Q: The target is a coil containing protein from an unclassified Caudoviricetes virus, possibly just one domain of it: MKDLLLVVRPDGEEIRVNLNDTYPNCSFRLVSEAKQKKPRHLDEFIVEHLAFEPQGRVHGDMLIRAFKRAHHTSLSDRDISIALSTALRLRGADKSVVSIKGIKLQGYKGVRLL

The starting antibody Fv, numbered sequentially along each chain, is: VH: QVQLKQSDAELVKPGASVKISCKASGYTFNNPAMHWVKQKPEQGLDWIGYINIYRGNTKYNEKFKDKVTLTADKSSSTASMHLNSLTSEDSAVYFCKRYYNLREYWGQGTTLTVSS VL: DILMTQSHKFMSTSVGDRVSITCKASQDIDDDLAWYQQKPGRSPKVLIYSASKRNTGVPDRFTGSGSGTDFTLTISNVQSEDLTDYFCQQDYDDPTTFGVGTKLELK

A: None of these binders has been made or tested, so every structure and binding effect here is a prediction.

Q: Step 1 mutates VH phenylalanine 29 to serine, in CDR-H1. The phenylalanine makes no lasting contact with the target. How does this look for binding?

A: Unremarkable, with predicted binding about the same. Serine makes no lasting contact either, so the interface probably depends little on this side chain. The starting design remains the template.

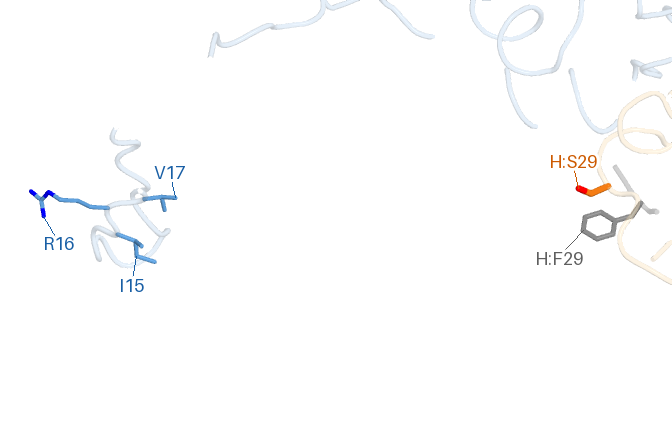
VH phenylalanine 29 to serine near target Ile15, Arg16 and Val17, with the old side chain gray, the new one orange and target residues blue. Here and below, any dashes link polar atoms that lie close in one sampled model; only those that persist from model to model count as bonds in the text.

Q: Step 2 combines VH asparagine 31 to threonine, arginine 55 to glutamine and arginine 103 to threonine with VL aspartate 93 to threonine. VH Asn31 rests on target Ala51 and hydrogen-bonds to the Phe52 backbone, while VH Arg55 lies against target Glu48 and His49. VH Arg103 has no stable contact, and VL Asp93 grazes target Lys101. What happens to binding?

A: The set erodes predicted binding and is dropped. No reliable pose emerges, and none of the four mutations can be singled out as the cause.

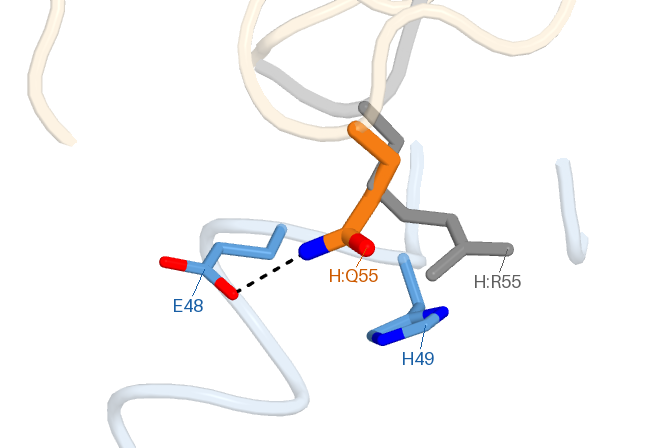
VH arginine 55 to glutamine, with target Glu48 and His49.

Q: For step 3, consider VH asparagine 101 to serine in CDR-H3, where the asparagine leans on target Pro24. Does it raise, lower or preserve binding?

A: It roughly preserves it, in the model. The shorter serine loses touch with Pro24, suggesting that this contact is worth little. The template stays.

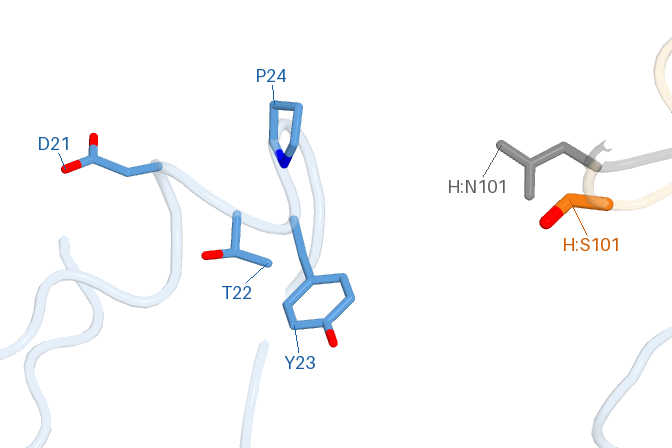
VH asparagine 101 to serine, beside target Asp21 through Pro24.

Q: Step 4 is VH histidine 35 to leucine. This CDR-H1 histidine hydrogen-bonds to target Glu53. Is it an upgrade?

A: No, a large predicted downgrade, with no dependable pose, so histidine stays. Leucine cannot donate a hydrogen bond and would likely leave the glutamate's carboxylate facing a greasy surface with no partner.

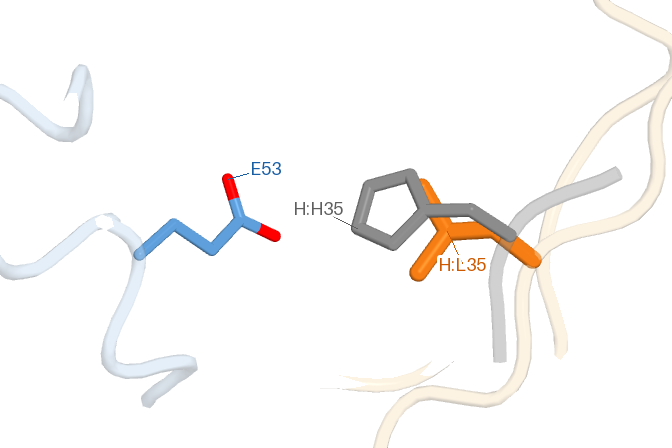
VH histidine 35 to leucine, with target Glu53.

Q: Step 5 mutates VH phenylalanine 29 to tryptophan, at the position that lacks a steady target contact. Does the target get a stronger partner?

A: No, a roughly equivalent one by prediction, and the template holds. Even the larger ring finds no steady contact, which fits the indifference to serine.

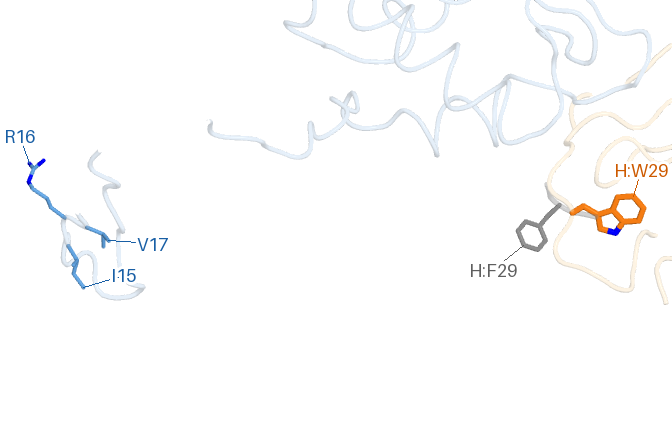
VH phenylalanine 29 to tryptophan, near target Ile15, Arg16 and Val17.

Q: Step 6 makes four VH mutations: asparagine 52 to threonine, tyrosine 54 to phenylalanine, tyrosine 100 to methionine and asparagine 101 to isoleucine. In CDR-H2, Asn52 hydrogen-bonds to the target's Glu48 backbone and touches its Leu114, while Tyr54 covers its Val47 and Glu48. In CDR-H3, Tyr100 brushes target Asp21 and Asn101 meets target Pro24. How does this look?

A: Very poor; predicted binding deteriorates sharply, and the set is discarded. The pose becomes uncertain. Disturbing the VH Asn52 hydrogen bond may contribute, but the four effects cannot be separated.

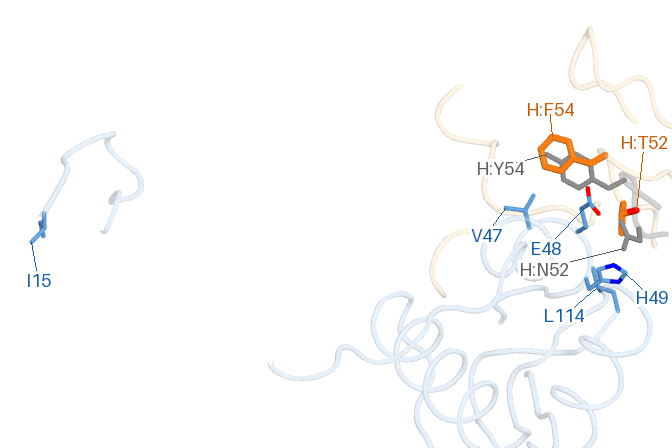
VH asparagine 52 to threonine and tyrosine 54 to phenylalanine, with target Val47, Glu48, His49 and Leu114.

Q: Step 7 takes VH tyrosine 54 to glutamine, replacing the ring that covers target Val47 and Glu48. How does binding change?

A: It is expected to stay much as it is, and the template is unchanged. Glutamine keeps the Glu48 contact and gives up Val47, so an aromatic ring seems optional here.

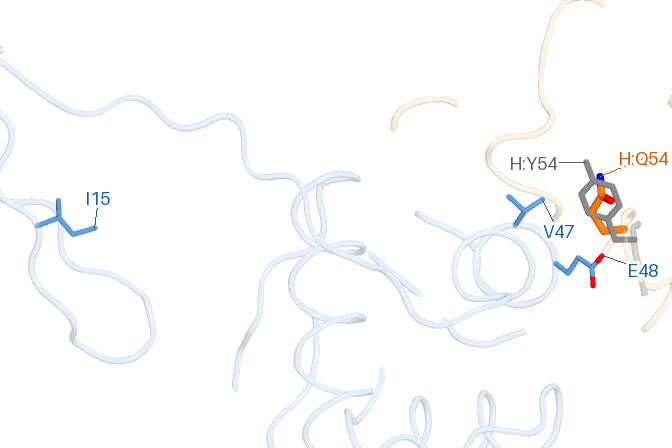
VH tyrosine 54 to glutamine, with target Ile15, Val47 and Glu48.

Q: For step 8, consider VH tyrosine 50 to serine. This CDR-H2 tyrosine sits against Leu114, the target's C-terminal residue. Does binding rise, fall or hold?

A: It falls steeply in the prediction, leaving no trustworthy pose, so tyrosine is retained. The broad ring probably gives the leucine a hydrophobic surface that serine is too small and polar to supply.

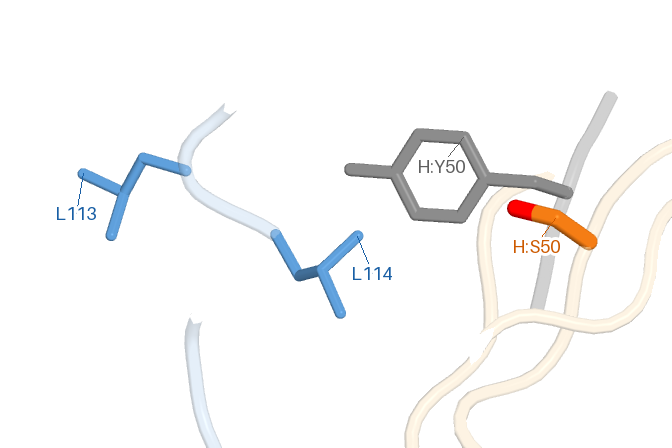
VH tyrosine 50 to serine, with target Leu113 and Leu114.

Q: Step 9 is VL aspartate 32 to leucine in CDR-L1. The aspartate lies against target Arg57 and forms a salt bridge with it. Is that an upgrade?

A: Yes, a predicted upgrade, and it becomes the template. Leucine packs against both Gln55 and Arg57 of the target. The gain comes despite losing that salt bridge, two others (VL Asp31 to target Lys109, VL Asp91 to target Arg112) and the hydrogen bond from VL Tyr92 to target Ser99. Glutamine and arginine have nonpolar stems, and covering them may be worth more than ion pairs that compete with water.

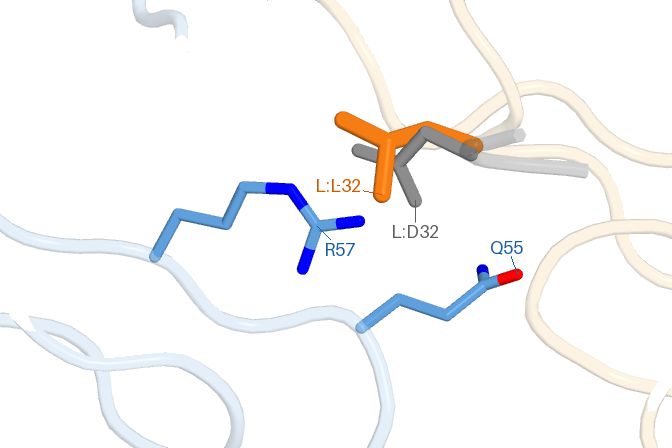
VL aspartate 32 to leucine, with target Gln55 and Arg57.

Q: Step 10 joins VH asparagine 30 to threonine, asparagine 31 to aspartate and alanine 33 to valine with VL leucine 33 to valine. VH Asn30 has no regular contact, VH Asn31 hydrogen-bonds to the target's Phe52 backbone, and VH Ala33 touches target Leu114. The VL Leu33 backbone hydrogen-bonds to target Gln55. Does this make a stronger partner?

A: Yes, a stronger one is predicted, and all four enter the template. VH Val33 stays against Leu114. VH Thr30, VH Asp31 and VL Val33 only skim target Thr22, Phe52 and Gln55, respectively, so both old hydrogen bonds go.

Elsewhere, VH Asn52 gains a hydrogen bond to the target's Val47 backbone, and VL Asp30 a salt bridge to target Arg57. VH Pro32 and Asn52 leave Leu114, and VH Arg55 stops packing against target His49. Valine may fill the space beside Leu114 better than alanine, but no single mutation can take the credit.

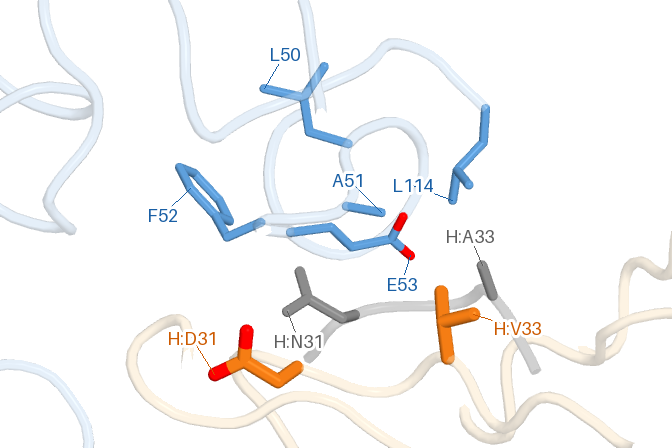
VH alanine 33 to valine and asparagine 31 to aspartate, with target Leu50 through Glu53 and Leu114.

Q: Step 11 mutates VL leucine 32 to phenylalanine, where leucine nestles against target Gln55 and Arg57. How does binding look?

A: Very poor; it is computed to weaken greatly, so leucine stays. The ring keeps Arg57 but loses Gln55. Although the VL Val33 backbone gains a hydrogen bond to Gln55, VL Asp91 loses its own and ends up near target Glu53, a like charge. The salt bridge from VL Asp30 to Arg57 also breaks. The rigid ring seems to upset its polar neighbors.

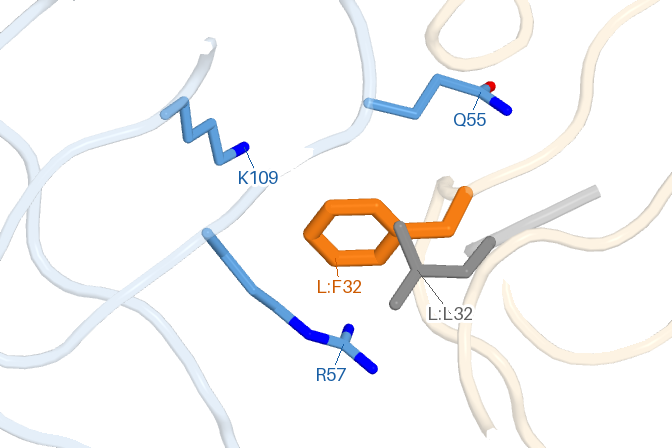
VL leucine 32 to phenylalanine, with target Gln55, Arg57 and Lys109.

Q: Step 12 takes that same VL leucine 32 to tryptophan, again facing target Gln55 and Arg57. What does it do to binding?

A: It badly erodes predicted binding, and the template stands. Tryptophan contacts target Arg57 and Ile100, and the pose shifts. VH Asp31 gains a hydrogen bond to the target's Phe52 backbone, but VL Asp91 lets go of Gln55 and approaches target Glu53, while VL Asp30 loses its salt bridge. Both aromatics suggest that this site suits a compact, aliphatic shape.

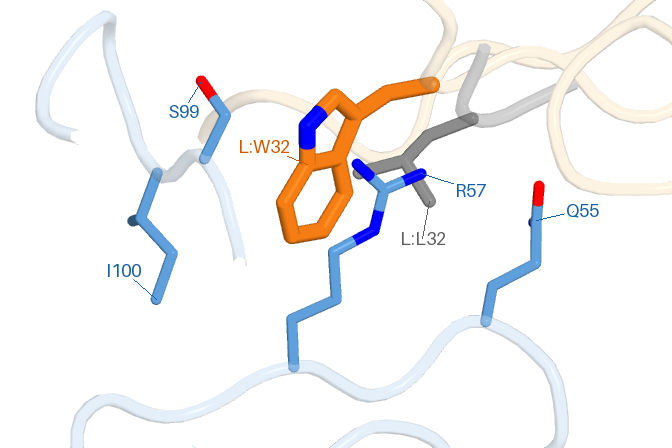
VL leucine 32 to tryptophan, with target Gln55, Arg57, Ser99 and Ile100.

Q: For step 13, consider VH arginine 55 to threonine. The CDR-H2 arginine now lies along target Glu48 and hydrogen-bonds to target His49. Does this raise, lower or preserve binding?

A: It raises it, by prediction, and threonine is carried into the template. It keeps the Glu48 contact without the His49 bond. The contacts alone do not explain the gain, though a short side chain may cost less to hold still.

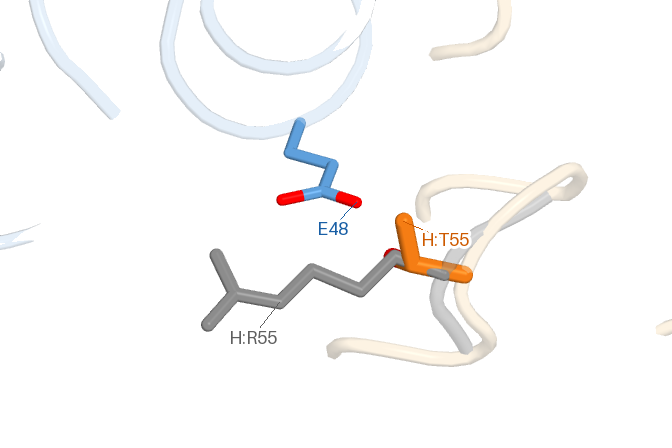
VH arginine 55 to threonine beside target Glu48, with the old binder laid onto the new pose.

Q: Step 14 is VL aspartate 30 to glutamate in CDR-L1. In the current template, the aspartate's contact is a hydrogen bond to target Ser99. Is it an upgrade?

A: No, more of a predicted sidegrade, so aspartate remains. Glutamate keeps that bond, forms a salt bridge with target Arg57 and hydrogen-bonds to the target's Gly102 backbone. These additions may barely repay the cost of shedding water and ordering a longer side chain.

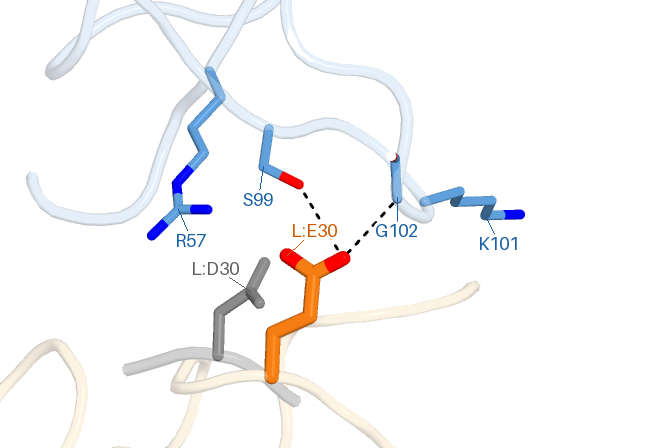
VL aspartate 30 to glutamate, with target Arg57, Ser99, Lys101 and Gly102.

Q: Step 15 mutates VH tyrosine 27 to threonine. This CDR-H1 tyrosine just grazes target Ile15. Does the target gain a stronger partner?

A: No, the model gives a comparable one, and the template is kept. Threonine has no persistent contact, so the light touch on Ile15 appears dispensable.

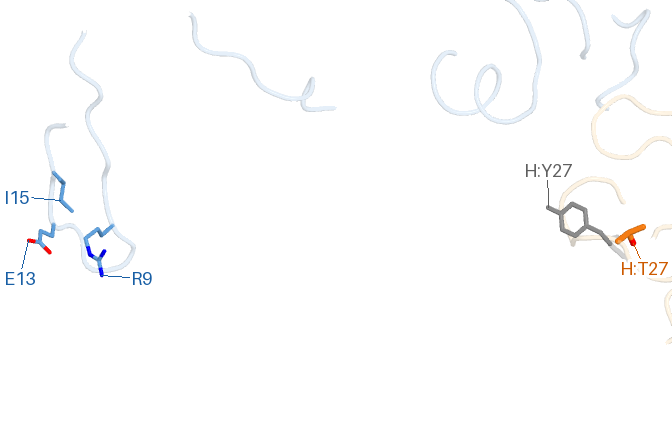
VH tyrosine 27 to threonine, near target Arg9, Glu13 and Ile15.

Q: Step 16 is VL tyrosine 92 to glutamate in CDR-L3, where tyrosine lightly touches target Lys101 and Gly102. How does that look?

A: Unremarkable; computed binding hardly moves, and tyrosine stays. Glutamate rests against Lys101 and hydrogen-bonds to its backbone, but probably trades away similarly good bonds with water.

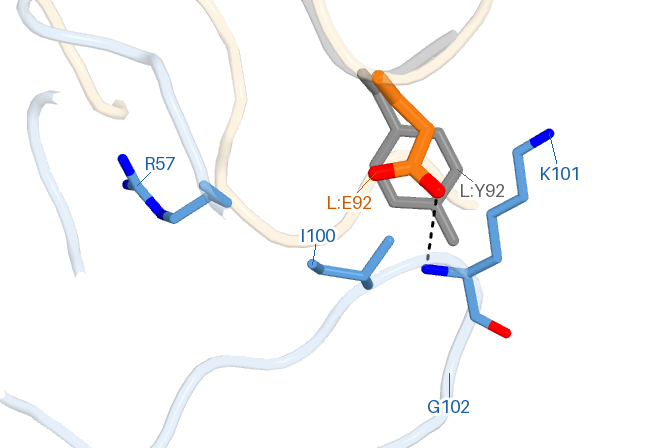
VL tyrosine 92 to glutamate, with target Arg57, Ile100, Lys101 and Gly102.

Q: Step 17 mutates VH asparagine 52 to leucine. The asparagine hydrogen-bonds to the target's Val47 backbone. Briefly, how does binding change?

A: It is predicted to erode, so asparagine is kept. Leucine contacts target Glu48 and Leu114 but cannot make the hydrogen bond. VH Val33 also loses Leu114, and VH Tyr54 loses Val47. The asparagine likely holds this patch in register, which is consistent with step 6, where it was among the residues replaced.

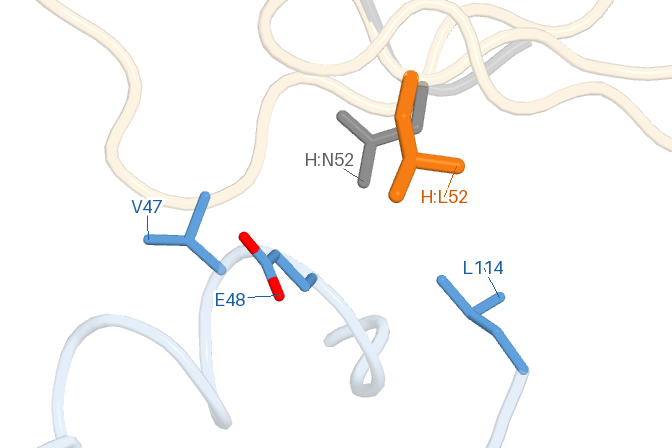
VH asparagine 52 to leucine, with target Val47, Glu48 and Leu114.

Q: For step 18, consider VH phenylalanine 29 to isoleucine. The phenylalanine now makes glancing contact with target Val47. Does binding rise, fall or hold?

A: It holds about level in the prediction, and the template stays. Isoleucine does settle against Val47, but, as with serine and tryptophan, the choice here seems to matter little.

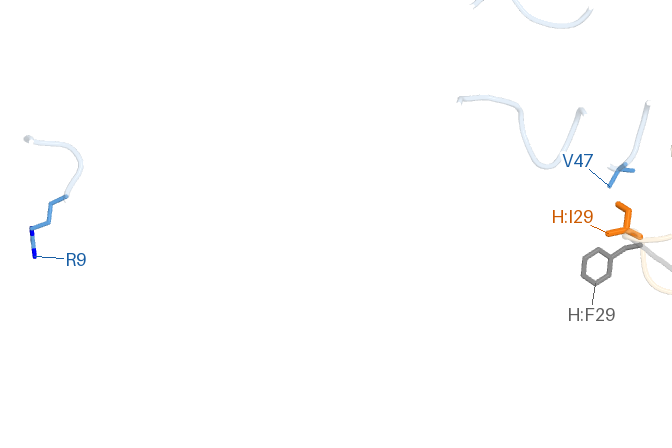
VH phenylalanine 29 to isoleucine, with target Arg9 and Val47.

Q: Which design comes out best overall?

A: The template from step 13, which has a confidently modelled interface and is predicted to bind far better than the start. It carries VH Thr30, Asp31, Val33 and Thr55, plus VL Leu32 and Val33.

Its sequence is: VH: QVQLKQSDAELVKPGASVKISCKASGYTFTDPVMHWVKQKPEQGLDWIGYINIYTGNTKYNEKFKDKVTLTADKSSSTASMHLNSLTSEDSAVYFCKRYYNLREYWGQGTTLTVSS VL: DILMTQSHKFMSTSVGDRVSITCKASQDIDDLVAWYQQKPGRSPKVLIYSASKRNTGVPDRFTGSGSGTDFTLTISNVQSEDLTDYFCQQDYDDPTTFGVGTKLELK

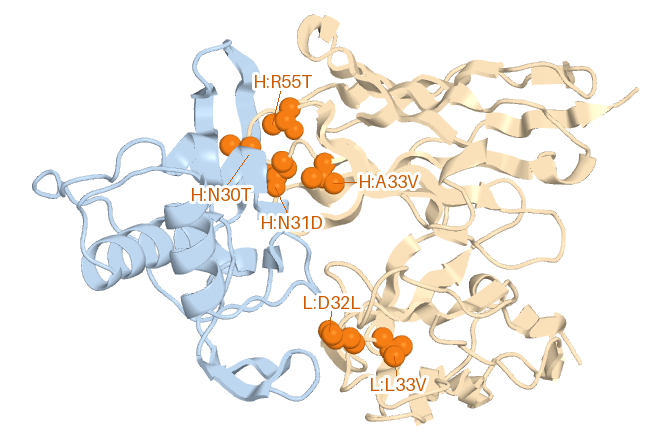
The final complex, with the target pale blue, the binder pale orange and side chains that differ from the start as orange spheres.

Q: What does this target want from a binder?

A: The predictions favor a hydrogen-bond donor for target Glu53, supplied by VH His35, and a broad ring against target Leu114, supplied by VH Tyr50 with VH Val33 alongside. They also favor a small polar side chain at VH 52 to bond to the target backbone at Val47, a short threonine at VH 55 beside target Glu48, and leucine at VL 32 against target Gln55 and Arg57.

The loop around target Glu53, Pro54 and Gln55 is central to the modelled interface. VH Tyr99, VH Leu102 and VL Tyr49 pack against it, while VL Asp91 and the VL Ser50 backbone hydrogen-bond to Gln55, though none of these five is mutated here.

The predictions argue against aromatics at VL 32, leucine in place of the polar residues at VH 35 or 52, and shrinking VH 50 to serine. The single mutations at VH 27, 29, 54 and 101 and VL 30 and 92 make little computed difference, even when they add salt bridges or hydrogen bonds.